The target is nucleoside 2-deoxyribosyltransferase from Pelotomaculum.

Target sequence: MLVYLAGAISWYIRNNKFNECLKWRISLTEKLNMLDVKCFNACTNLKQNMLYTNLSNLKQNVFYLSESDIIIVNTDHILESPGTIFELTYCYLKQKPVIGLGINENINSSFHLSSCIDQYLKDEDEVVEYIKSLYHLEIK

Starting minibinder sequence: MTIRLIKLSDVSEATEEKRLHVLALFKQFLRSSDDDGMSPEDKKLYIEFYRPFFNDNGFELIV

A model of the two together, with the target as the first chain:
């Protein structure tokens, strides 16, 4: 089972806060690995960006997005994230499940963005429990 | 960048609703990409990913 971890990255880089968008991806990956669930973390490709072109990164992200069973989108700074808006558009078009990490009432000001997210969960523990229950998984 | 949609065919009411929704998402993408300082080259890559959707719904995207 593969989970795509979506959310703002460029806003965090621009604001010298890259660790914040990386840490939740690492934390959630570790928790889901306990259920034998694999995650795609786009932040690892950015650490190797000298080895990849922007086209190569975009193609890789779209491939993993297409292969993922479910998308977890961190709702912080979505309005400032063109990459995340594109990924939500892709998921809408392909009818992929999208679960919001974090209850963010500010996203409700954008009807079209909020329409791309099926359900909001308040934290990582709720996301893990949701996936565990939905897919009948066990802690290994 | 100037965005124009040229209608290529008639569309059903349901298809038109989906088209308008995706058009709004595309406009939000463009606004966010400008605010983010995205290069014209990167923006073009994303636009070419959007283009097939508009074509499949009977529209030609002119950029």
């Amino acid at each position: 089972m593969l989970v795509y971890l979506a959310g703002a990255i460029s806003w965090y880089i621009r604001n010298n806060k890259f660790n914040e968008c990386l840490k939740w991806r690492i934390s959630l990956t570790e928790k889901l690995n306990m259920l034998d669930v694999k995650c795609f973390n786009a932040c690892t490709n950015l650490k190797q960006n000298m080895l990849y072109t922007n086209l190569s990164n975009l193609k890789q992200n779209v491939f993993y997005l297409s292969e993922s069973d479910i998308i977890i989108v961190n709702t912080d700074h979505i309005l400032e994230s063109p990459g995340t808006i594109f990924e939500l558009t892709y998921c809408y078009l392909k009818q992929k499940p999208v679960i919001g990490l974090g209850i963010n009432e500010n996203i409700n000001s954008s009807f079209h963005l909020s329409s791309c997210i099926d359900q909001y969960l308040k934290d990582e523990d709720e996301v893990v429990e949701y996936i565990k229950s939905l897919y009948h998984l066990e802690i290994k | 960048m100037t965005i124009r949609l040229i209608k290529l065919s008639d569309v059903s009411e349901a298809t038109e609703e989906k088209r308008l929704h995706v058009l709004a998402l595309f406009k939000q993408f463009l606004r966010s990409s400008d605010d983010d300082g995205m290069s014209p080259e990167d923006k073009k890559l994303y636009i070419e990913f959007y283009r097939p959707f508009f074509n499949d719904n009977g529209f030609e995207l002119i950029v």

All structures and effects on binding here are computed predictions, plausible estimates rather than measurements.

## Variant 1

Q: If alanine 24 to threonine, serine 33 to aspartate and tyrosine 50 to alanine are the binder's only changes, does predicted binding remain the same?

A: No, it falls sharply, so the starting design remains the parent, the best design so far. In the parent's first helix, Ala24 touches target His112 and Ser33 touches target Pro82; in its second, Tyr50 lies against target Phe86 and Thr89. The variant cannot be placed reliably, leaving its contacts unknown.

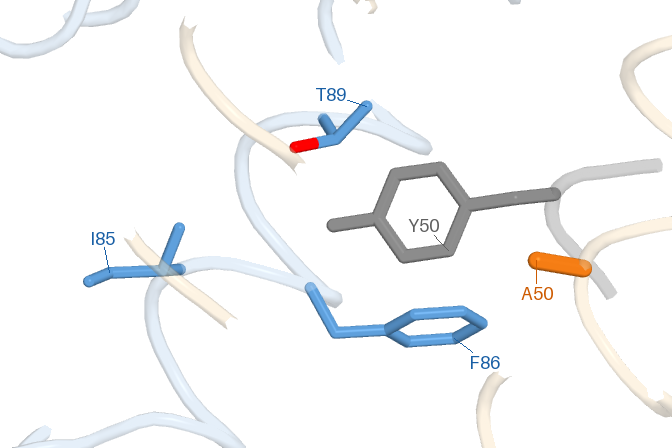
Tyrosine 50 to alanine near target Ile85, Phe86 and Thr89, with the old side chain gray, the new one orange and target residues blue. Dashes in these pictures mark polar contacts in a single prediction; the text follows the consensus of the predictions, so the two can differ.

## Variant 2

Q: Is predicted binding preserved, improved or reduced following lysine 18 to arginine, valine 22 to glutamate, aspartate 42 to threonine and phenylalanine 53 to valine?

A: Greatly reduced, and the parent stays. Its Lys18 and Val22 meet target Tyr92, its Asp42 hydrogen-bonds to target Asn54, and its Phe53 covers target Leu93. No dependable complex emerges; adding charge at 22 and shrinking 53 may weaken hydrophobic packing.

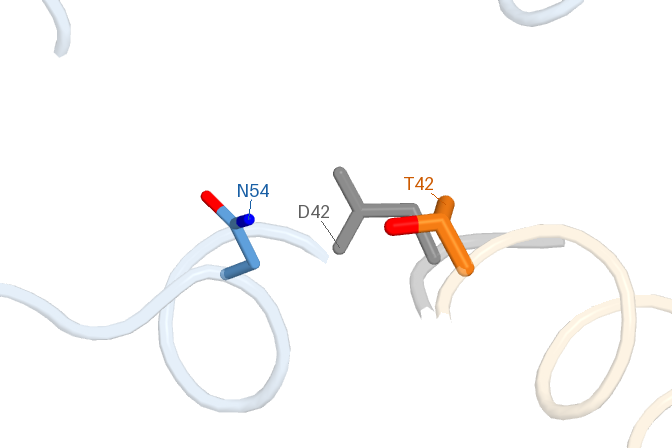
Aspartate 42 to threonine beside target Asn54, overlaid on the parent's pose.

## Variant 3

Q: Do alanine 24 to phenylalanine, aspartate 36 to leucine and tyrosine 46 to phenylalanine make this binder stickier?

A: No, it is predicted to be less sticky, and is dropped. Both new phenylalanines keep their predecessors' partners. Binder Leu36 still touches target Ser10 and Pro82, but cannot reproduce aspartate's hydrogen bond to Ser10 or salt bridge to target Arg14. Binder Ser32 also loses its hydrogen bond to the target's Leu79 backbone. These polar losses plausibly explain the decline.

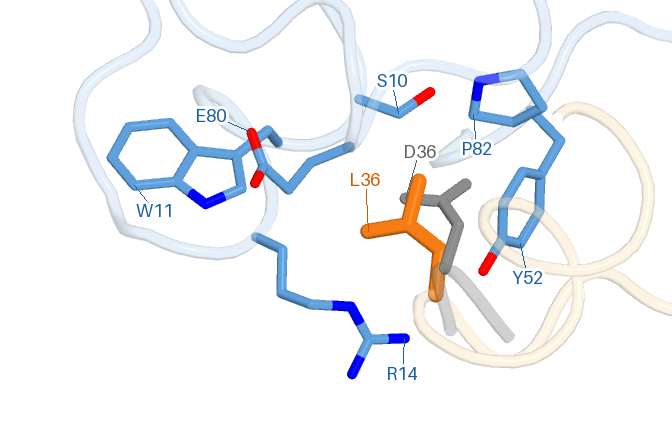
Aspartate 36 to leucine near target Ser10, Arg14 and Pro82.

## Variant 4

Q: How does changing leucine 25, serine 33 and aspartate 36 each to tryptophan alter the interaction?

A: The predicted interaction is greatly diminished, so the parent stands. Its Leu25 nestles among target Thr89, His112, Leu113 and Cys116, while its Ser33 and Asp36 meet target Pro82. Three bulky rings may crowd the first helix against the target, though there is no trustworthy structure to check.

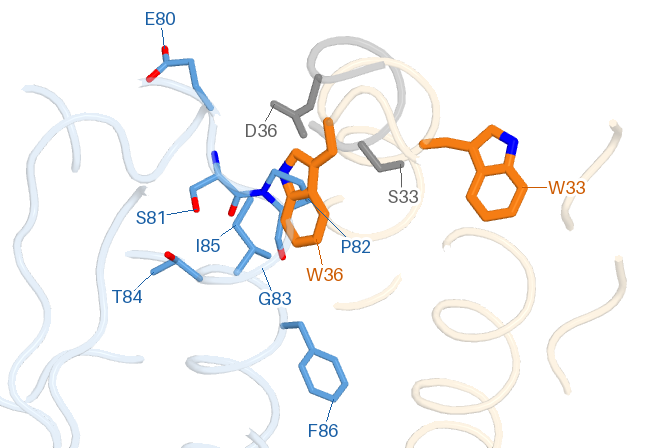
Aspartate 36 and serine 33 to tryptophan near target Glu80, Pro82 and Phe86, overlaid on the parent's pose.

## Variant 5

Q: Good or bad for binding: leucine 20 to glutamate, alanine 24 to serine and serine 32 to alanine?

A: Very bad, by prediction, and none is kept. Binder Leu20 has no consistent partner, Ala24 meets target His112, and Ser32 hydrogen-bonds to the target's Leu79 backbone. Alanine lacks the hydroxyl for that bond, which may contribute, but the variant's placement is too uncertain to tell.

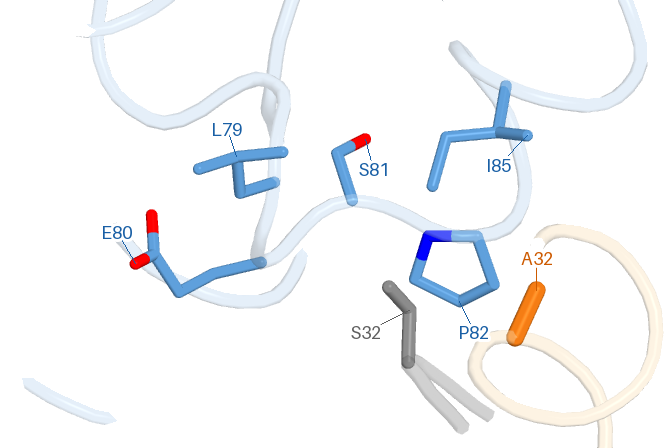
Serine 32 to alanine near target Leu79, Pro82 and Ile85, overlaid on the parent's pose.

## Variant 6

Q: Do leucine 25 to lysine, tyrosine 50 to isoleucine and phenylalanine 53 to tryptophan reduce the binder's affinity?

A: Yes, predicted affinity drops steeply, and the parent stays. No reliable pose is found. Binder Lys25 would bring charge into leucine's largely nonpolar site beside target Leu113 and Cys116, a likely cost. The other changes could also disturb the second helix's packing against target Phe86, Thr89 and Leu93.

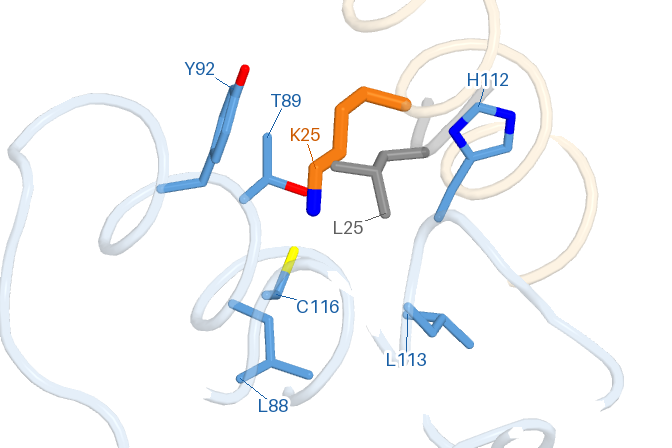
Leucine 25 to lysine near target Thr89, Leu113 and Cys116, overlaid on the parent's pose.

## Variant 7

Q: If alanine 24 to isoleucine, serine 32 to asparagine, aspartate 42 to serine and tyrosine 46 to arginine are the only differences from the parent, does predicted binding remain the same?

A: No, it decreases greatly, and the variant is discarded. Binder Ile24 still meets target His112, and Asn32 keeps the backbone bond to target Leu79 while reaching target Ile85. However, binder Ser42 loses the hydrogen bond to target Asn54, and Arg46 retains target Leu58 but gives up Gly83 and Phe86. The second helix may therefore hold less well, though no single cause is isolated.

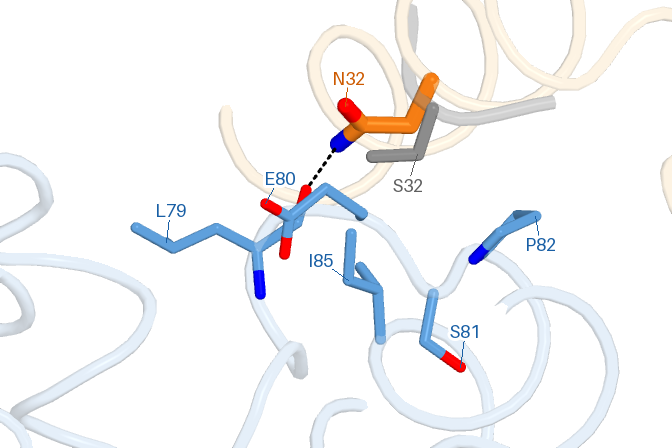
Serine 32 to asparagine near target Leu79, Pro82 and Ile85.

## Variant 8

Q: Is predicted binding preserved, improved or reduced following lysine 18 to arginine, leucine 25 to valine, leucine 45 to tyrosine and tyrosine 50 to histidine?

A: Heavily reduced, leaving the parent in place. The new contacts are unresolved. Binder Val25 may be too short to fill leucine's site, and His50 offers target Phe86 a smaller, more polar ring. The changes at 18 and 45 alter the partners of target Tyr92 and Leu55, respectively.

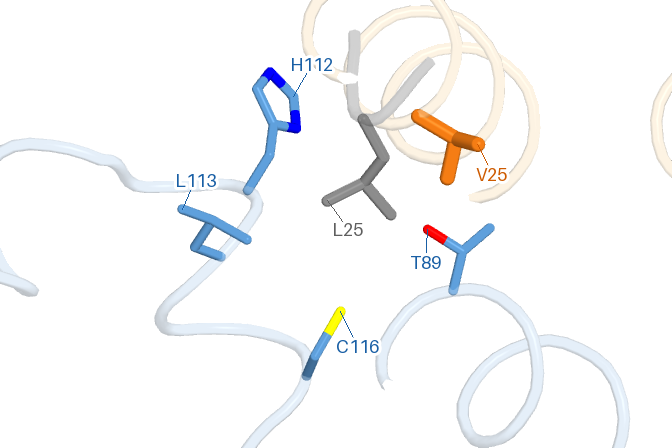
Leucine 25 to valine near target Thr89, His112, Leu113 and Cys116, overlaid on the parent's pose.

## Variant 9

Q: Do lysine 18 to glutamine, histidine 21 to phenylalanine and tyrosine 46 to lysine make this binder stickier?

A: Yes, it is predicted to be stickier, and becomes the parent. In the binder's first helix, Gln18 keeps contact with target Tyr92. Binder Phe21 forfeits histidine's hydrogen bond to target His112 but spreads across Tyr92, His112, Ser115 and Cys116, while binder Phe53 gains target Lys94. This broader packing may outweigh the losses: binder Lys46 retains only target Leu58, and binder Ser33 and Leu45 loosen their contacts.

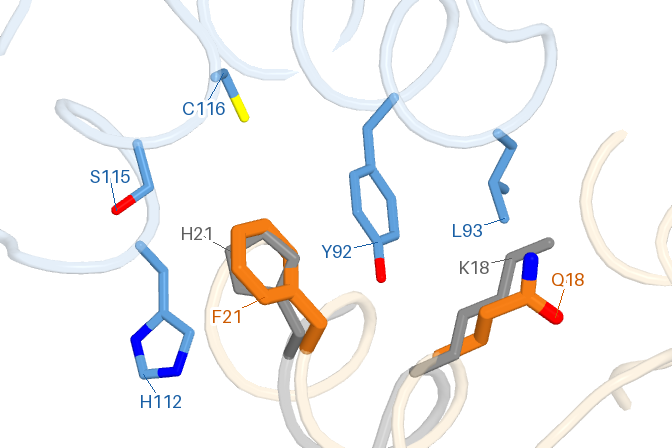
Histidine 21 to phenylalanine and lysine 18 to glutamine near target Tyr92, His112, Ser115 and Cys116.

## Variant 10

Q: How do glutamine 18 to phenylalanine, phenylalanine 21 to serine, serine 33 to alanine and tyrosine 50 to isoleucine alter the interaction?

A: The predicted interaction is enhanced, and all four changes enter the new parent. Binder Ser21 keeps only target Tyr92, but Phe18 now spans target Tyr92 and Leu93. Position 50 trades target Leu58 for Thr89 and Leu93 while keeping Phe86, and position 33 still only grazes target Pro82. Binder Leu25 also gains target Leu88 and Tyr92, and binder Phe26 gains target Phe86.

Better coverage of this hydrophobic patch is a plausible reason. Ile50 also appears in variant 6, so a losing combination does not condemn each of its changes.

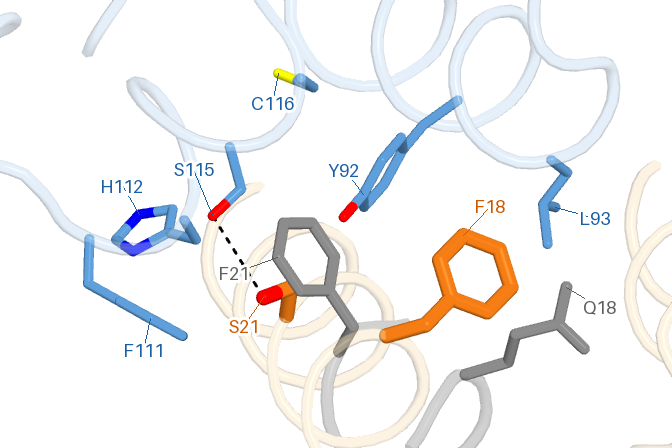
Phenylalanine 21 to serine and glutamine 18 to phenylalanine near target Tyr92, Leu93 and His112.

## Variant 11

Q: Good or bad for binding: glutamine 28 to alanine, phenylalanine 29 to leucine, aspartate 36 to serine and asparagine 57 to valine?

A: Predicted to be very bad, so variant 10 remains the parent. Its Gln28 and Phe29 together cover target Leu79, Pro82, Ile85 and Phe86, its Asp36 pairs with target Arg14, and its Asn57 hydrogen-bonds to the target's Leu93 backbone. The replacements probably sacrifice both packing and polar links, although their arrangement is uncertain.

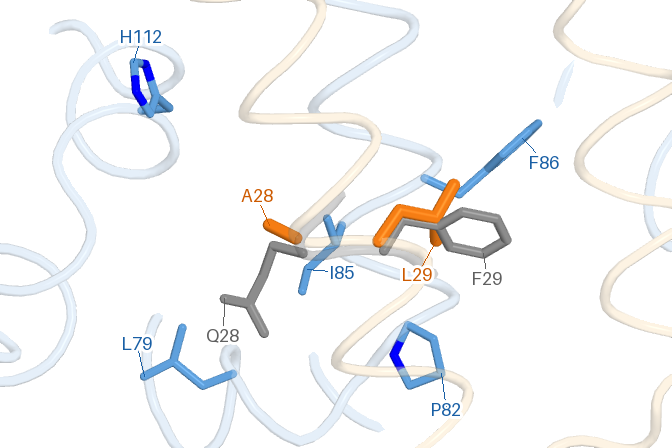
Phenylalanine 29 to leucine and glutamine 28 to alanine near target Leu79, Pro82, Ile85 and Phe86.

## Variant 12

Q: Do phenylalanine 29 to valine, serine 32 to alanine, aspartate 36 to proline and asparagine 57 to serine reduce the binder's affinity?

A: Yes, expected affinity falls greatly, and the parent stays. No convincing complex is predicted. The changes remove the ring against target Phe86, the hydroxyl bonded to Leu79, the charge facing Arg14 and the amide bonded to Leu93. Proline may also distort the binder's first helix.

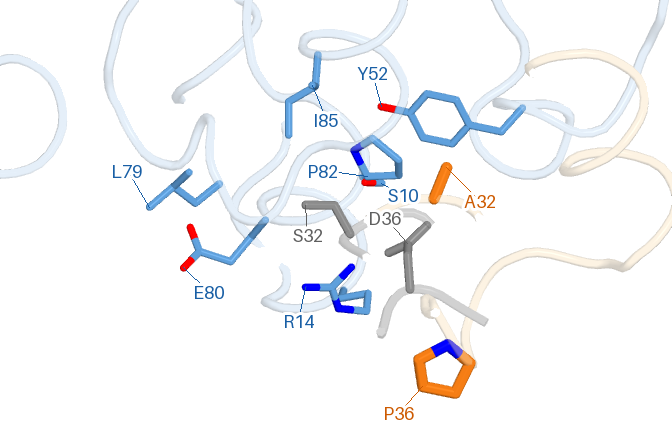
Aspartate 36 to proline and serine 32 to alanine near target Arg14, Leu79 and Pro82, overlaid on the parent's pose.

## Variant 13

Q: If leucine 25 to valine, phenylalanine 29 to isoleucine, serine 32 to valine and alanine 33 to tyrosine are the only changes, does predicted binding remain the same?

A: No, it drops sharply, and none is retained. The parent's Leu25, Phe29 and Ser32 line the first helix, meeting target Leu113, Phe86 and Leu79, respectively, while its Ala33 brushes target Pro82. Valine and isoleucine branch close to the backbone and may suit this helix poorly, but no reliable structure confirms that.

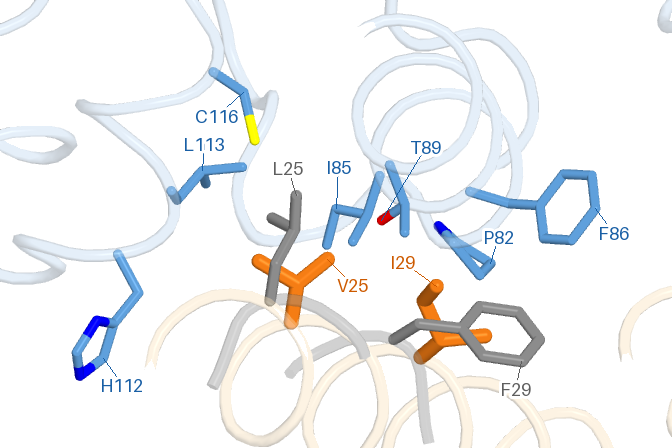
Leucine 25 to valine and phenylalanine 29 to isoleucine near target Pro82, Phe86 and Leu113.

## Variant 14

Q: Is predicted binding preserved, improved or reduced following aspartate 36 to glutamine, phenylalanine 49 to tyrosine, isoleucine 50 to glutamate and asparagine 57 to isoleucine?

A: Strongly reduced, and the parent stands. The variant has no well-defined placement. Binder Glu50 would put charge against target Phe86 and Leu93, and Tyr49 a hydroxyl near target Leu58 and Val62, probably poor matches for nonpolar surfaces. The other changes remove the groups bonded to target Arg14 and the Leu93 backbone.

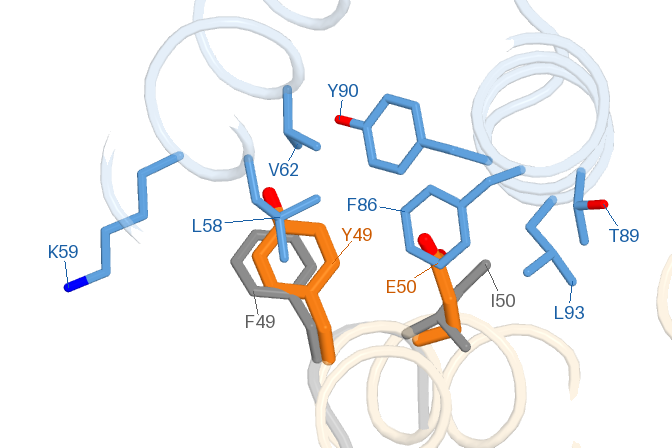
Isoleucine 50 to glutamate and phenylalanine 49 to tyrosine near target Leu58, Val62, Phe86 and Leu93, overlaid on the parent's pose.

## Variant 15

Q: Do leucine 25 to isoleucine, lysine 46 to leucine and phenylalanine 49 to valine make this binder stickier?

A: No, it is modelled as far less sticky, and is set aside. The parent's Leu25 sits among target Leu88, Tyr92 and Leu113, its Lys46 now meets target Phe86, and its Phe49 covers target Leu58 and Val62. The new contacts are unknown, but every replacement is hydrophobic, suggesting that shape matters too.

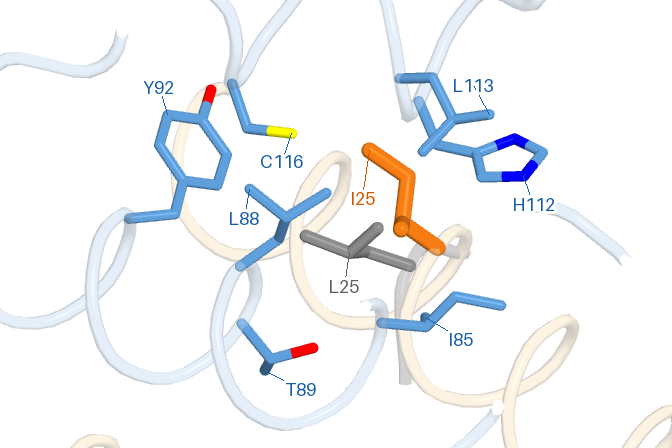
Leucine 25 to isoleucine near target Leu88, Tyr92 and Leu113, overlaid on the parent's pose.

## Variant 16

Q: How do leucine 25 to glutamate, glutamine 28 to tyrosine and alanine 33 to leucine alter the interaction?

A: The computed interaction is severely diminished, and the parent stays. No credible pose results. Burying glutamate in binder Leu25's site is probably costly, while larger side chains at 28 and 33 could crowd target Ile85 and Pro82.

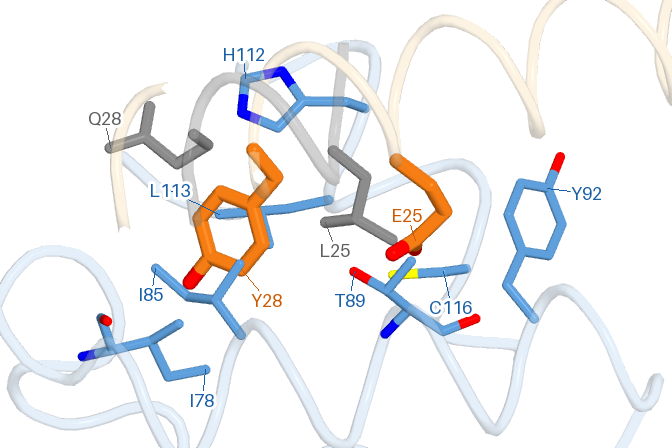
Leucine 25 to glutamate and glutamine 28 to tyrosine near target Ile85, Tyr92 and Leu113, overlaid on the parent's pose.

## Variant 17

Q: Good or bad for binding: valine 22 to isoleucine, alanine 24 to tryptophan, aspartate 36 to glutamate and phenylalanine 54 to methionine?

A: Neither: predicted binding is about the same, so the parent is kept. Binder Ile22 and Met54 preserve contact with target Leu93, Trp24 adds target Leu113, and Glu36 maintains the salt bridge to target Arg14. New hydrogen bonds from binder Ser39 and Glu41 to target Asn54 may be offset by packing lost at binder Leu25 and Phe26.

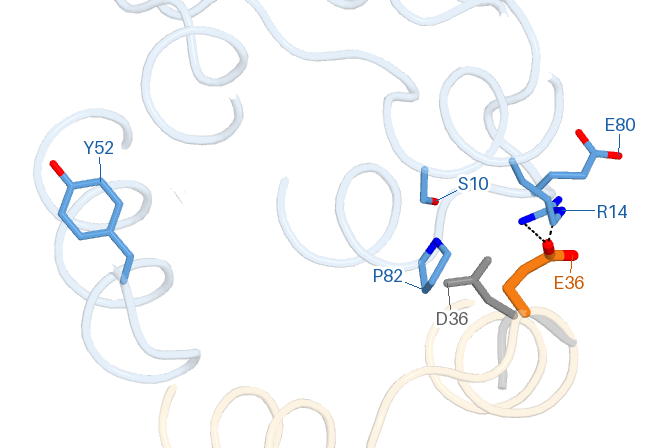
Aspartate 36 to glutamate near target Arg14, Glu80 and Pro82.

## Variant 18

Q: Do phenylalanine 26 to valine, alanine 33 to aspartate, aspartate 42 to leucine and phenylalanine 49 to methionine reduce the binder's affinity?

A: Yes, predicted affinity is much lower, and the changes are dropped. The parent's Ala33 and Asp42 make little contact, whereas its Phe26 meets target Phe86 and Thr89, and its Phe49 meets target Leu58 and Val62. Losing both rings is a plausible cause, though the variant cannot be positioned with confidence.

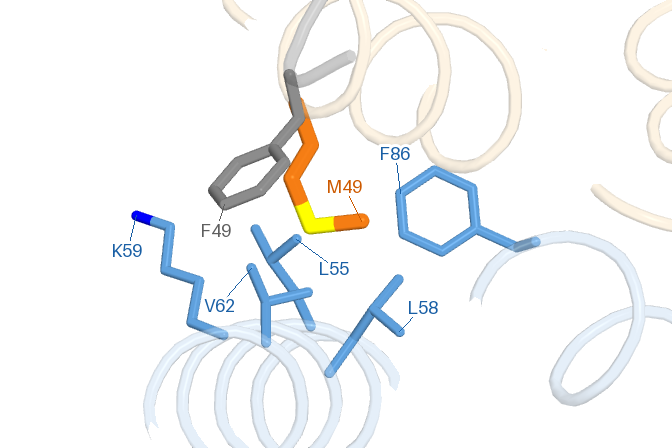
Phenylalanine 49 to methionine near target Leu58, Val62 and Phe86.

## Variant 19

Q: If phenylalanine 26 to isoleucine, isoleucine 50 to leucine and phenylalanine 54 to alanine are the only changes, does predicted binding remain the same?

A: Yes, roughly, and the parent stays. Binder Ile26 and Ala54 only skim target Thr89 and Leu93, respectively. Binder Leu50 swaps target Leu93 for Tyr90, while binder Phe49 leaves target Leu58 for Phe86 and Tyr90. This repacking may compensate for the missing rings.

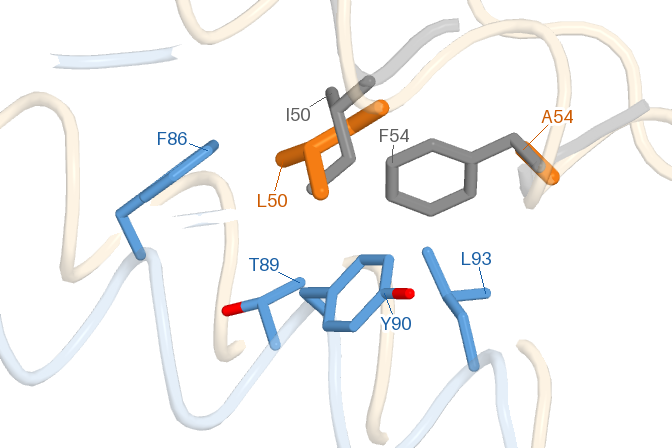
Isoleucine 50 to leucine and phenylalanine 54 to alanine near target Phe86, Thr89, Tyr90 and Leu93.

## What the target wants

The best predicted design is variant 10, which differs from the start by carrying Phe18, Ser21, Ala33, Lys46 and Ile50.

Final sequence: MTIRLIKLSDVSEATEEFRLSVLALFKQFLRSADDDGMSPEDKKLKIEFIRPFFNDNGFELIV

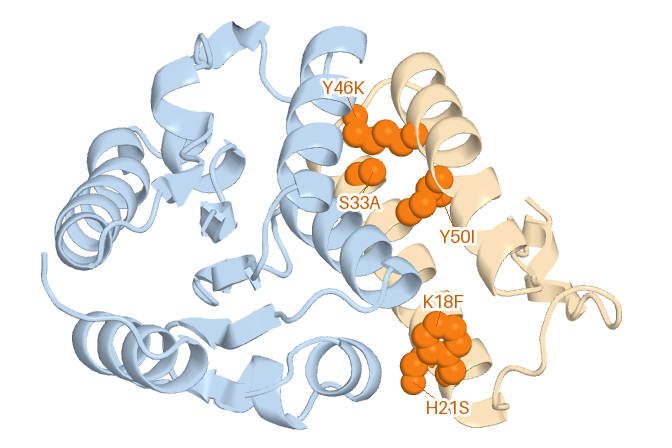
The final complex, with the target pale blue, the binder pale orange and side chains that differ from the start as orange spheres.

The predictions favor two helices presenting a well-fitted hydrophobic face to the target surface around Phe86, Thr89, Tyr92 and Leu93. Because the changes come in groups, each position's preference is an inference.

On the binder, they favor leucine at 25 among target Leu88, Tyr92, Leu113 and Cys116, phenylalanine at 29 over target Pro82, Ile85 and Phe86, and phenylalanine at 49 against target Leu58 and Val62. Every variant replacing one of these fares far worse. Isoleucine or leucine suits 50, and a phenylalanine near target Tyr92, at 18 or 21, accompanies both improvements. Positions 22, 24, 26 and 54 accept some other nonpolar side chains.

Around that core, the predictions favor an acid at binder position 36 for target Arg14, with serine at 32 and asparagine at 57 bonding to the target backbone at Leu79 and Leu93. They argue against charge, extra bulk or altered branching at 25, an acid at 50, large or acidic residues at 33, and stripping away these polar links.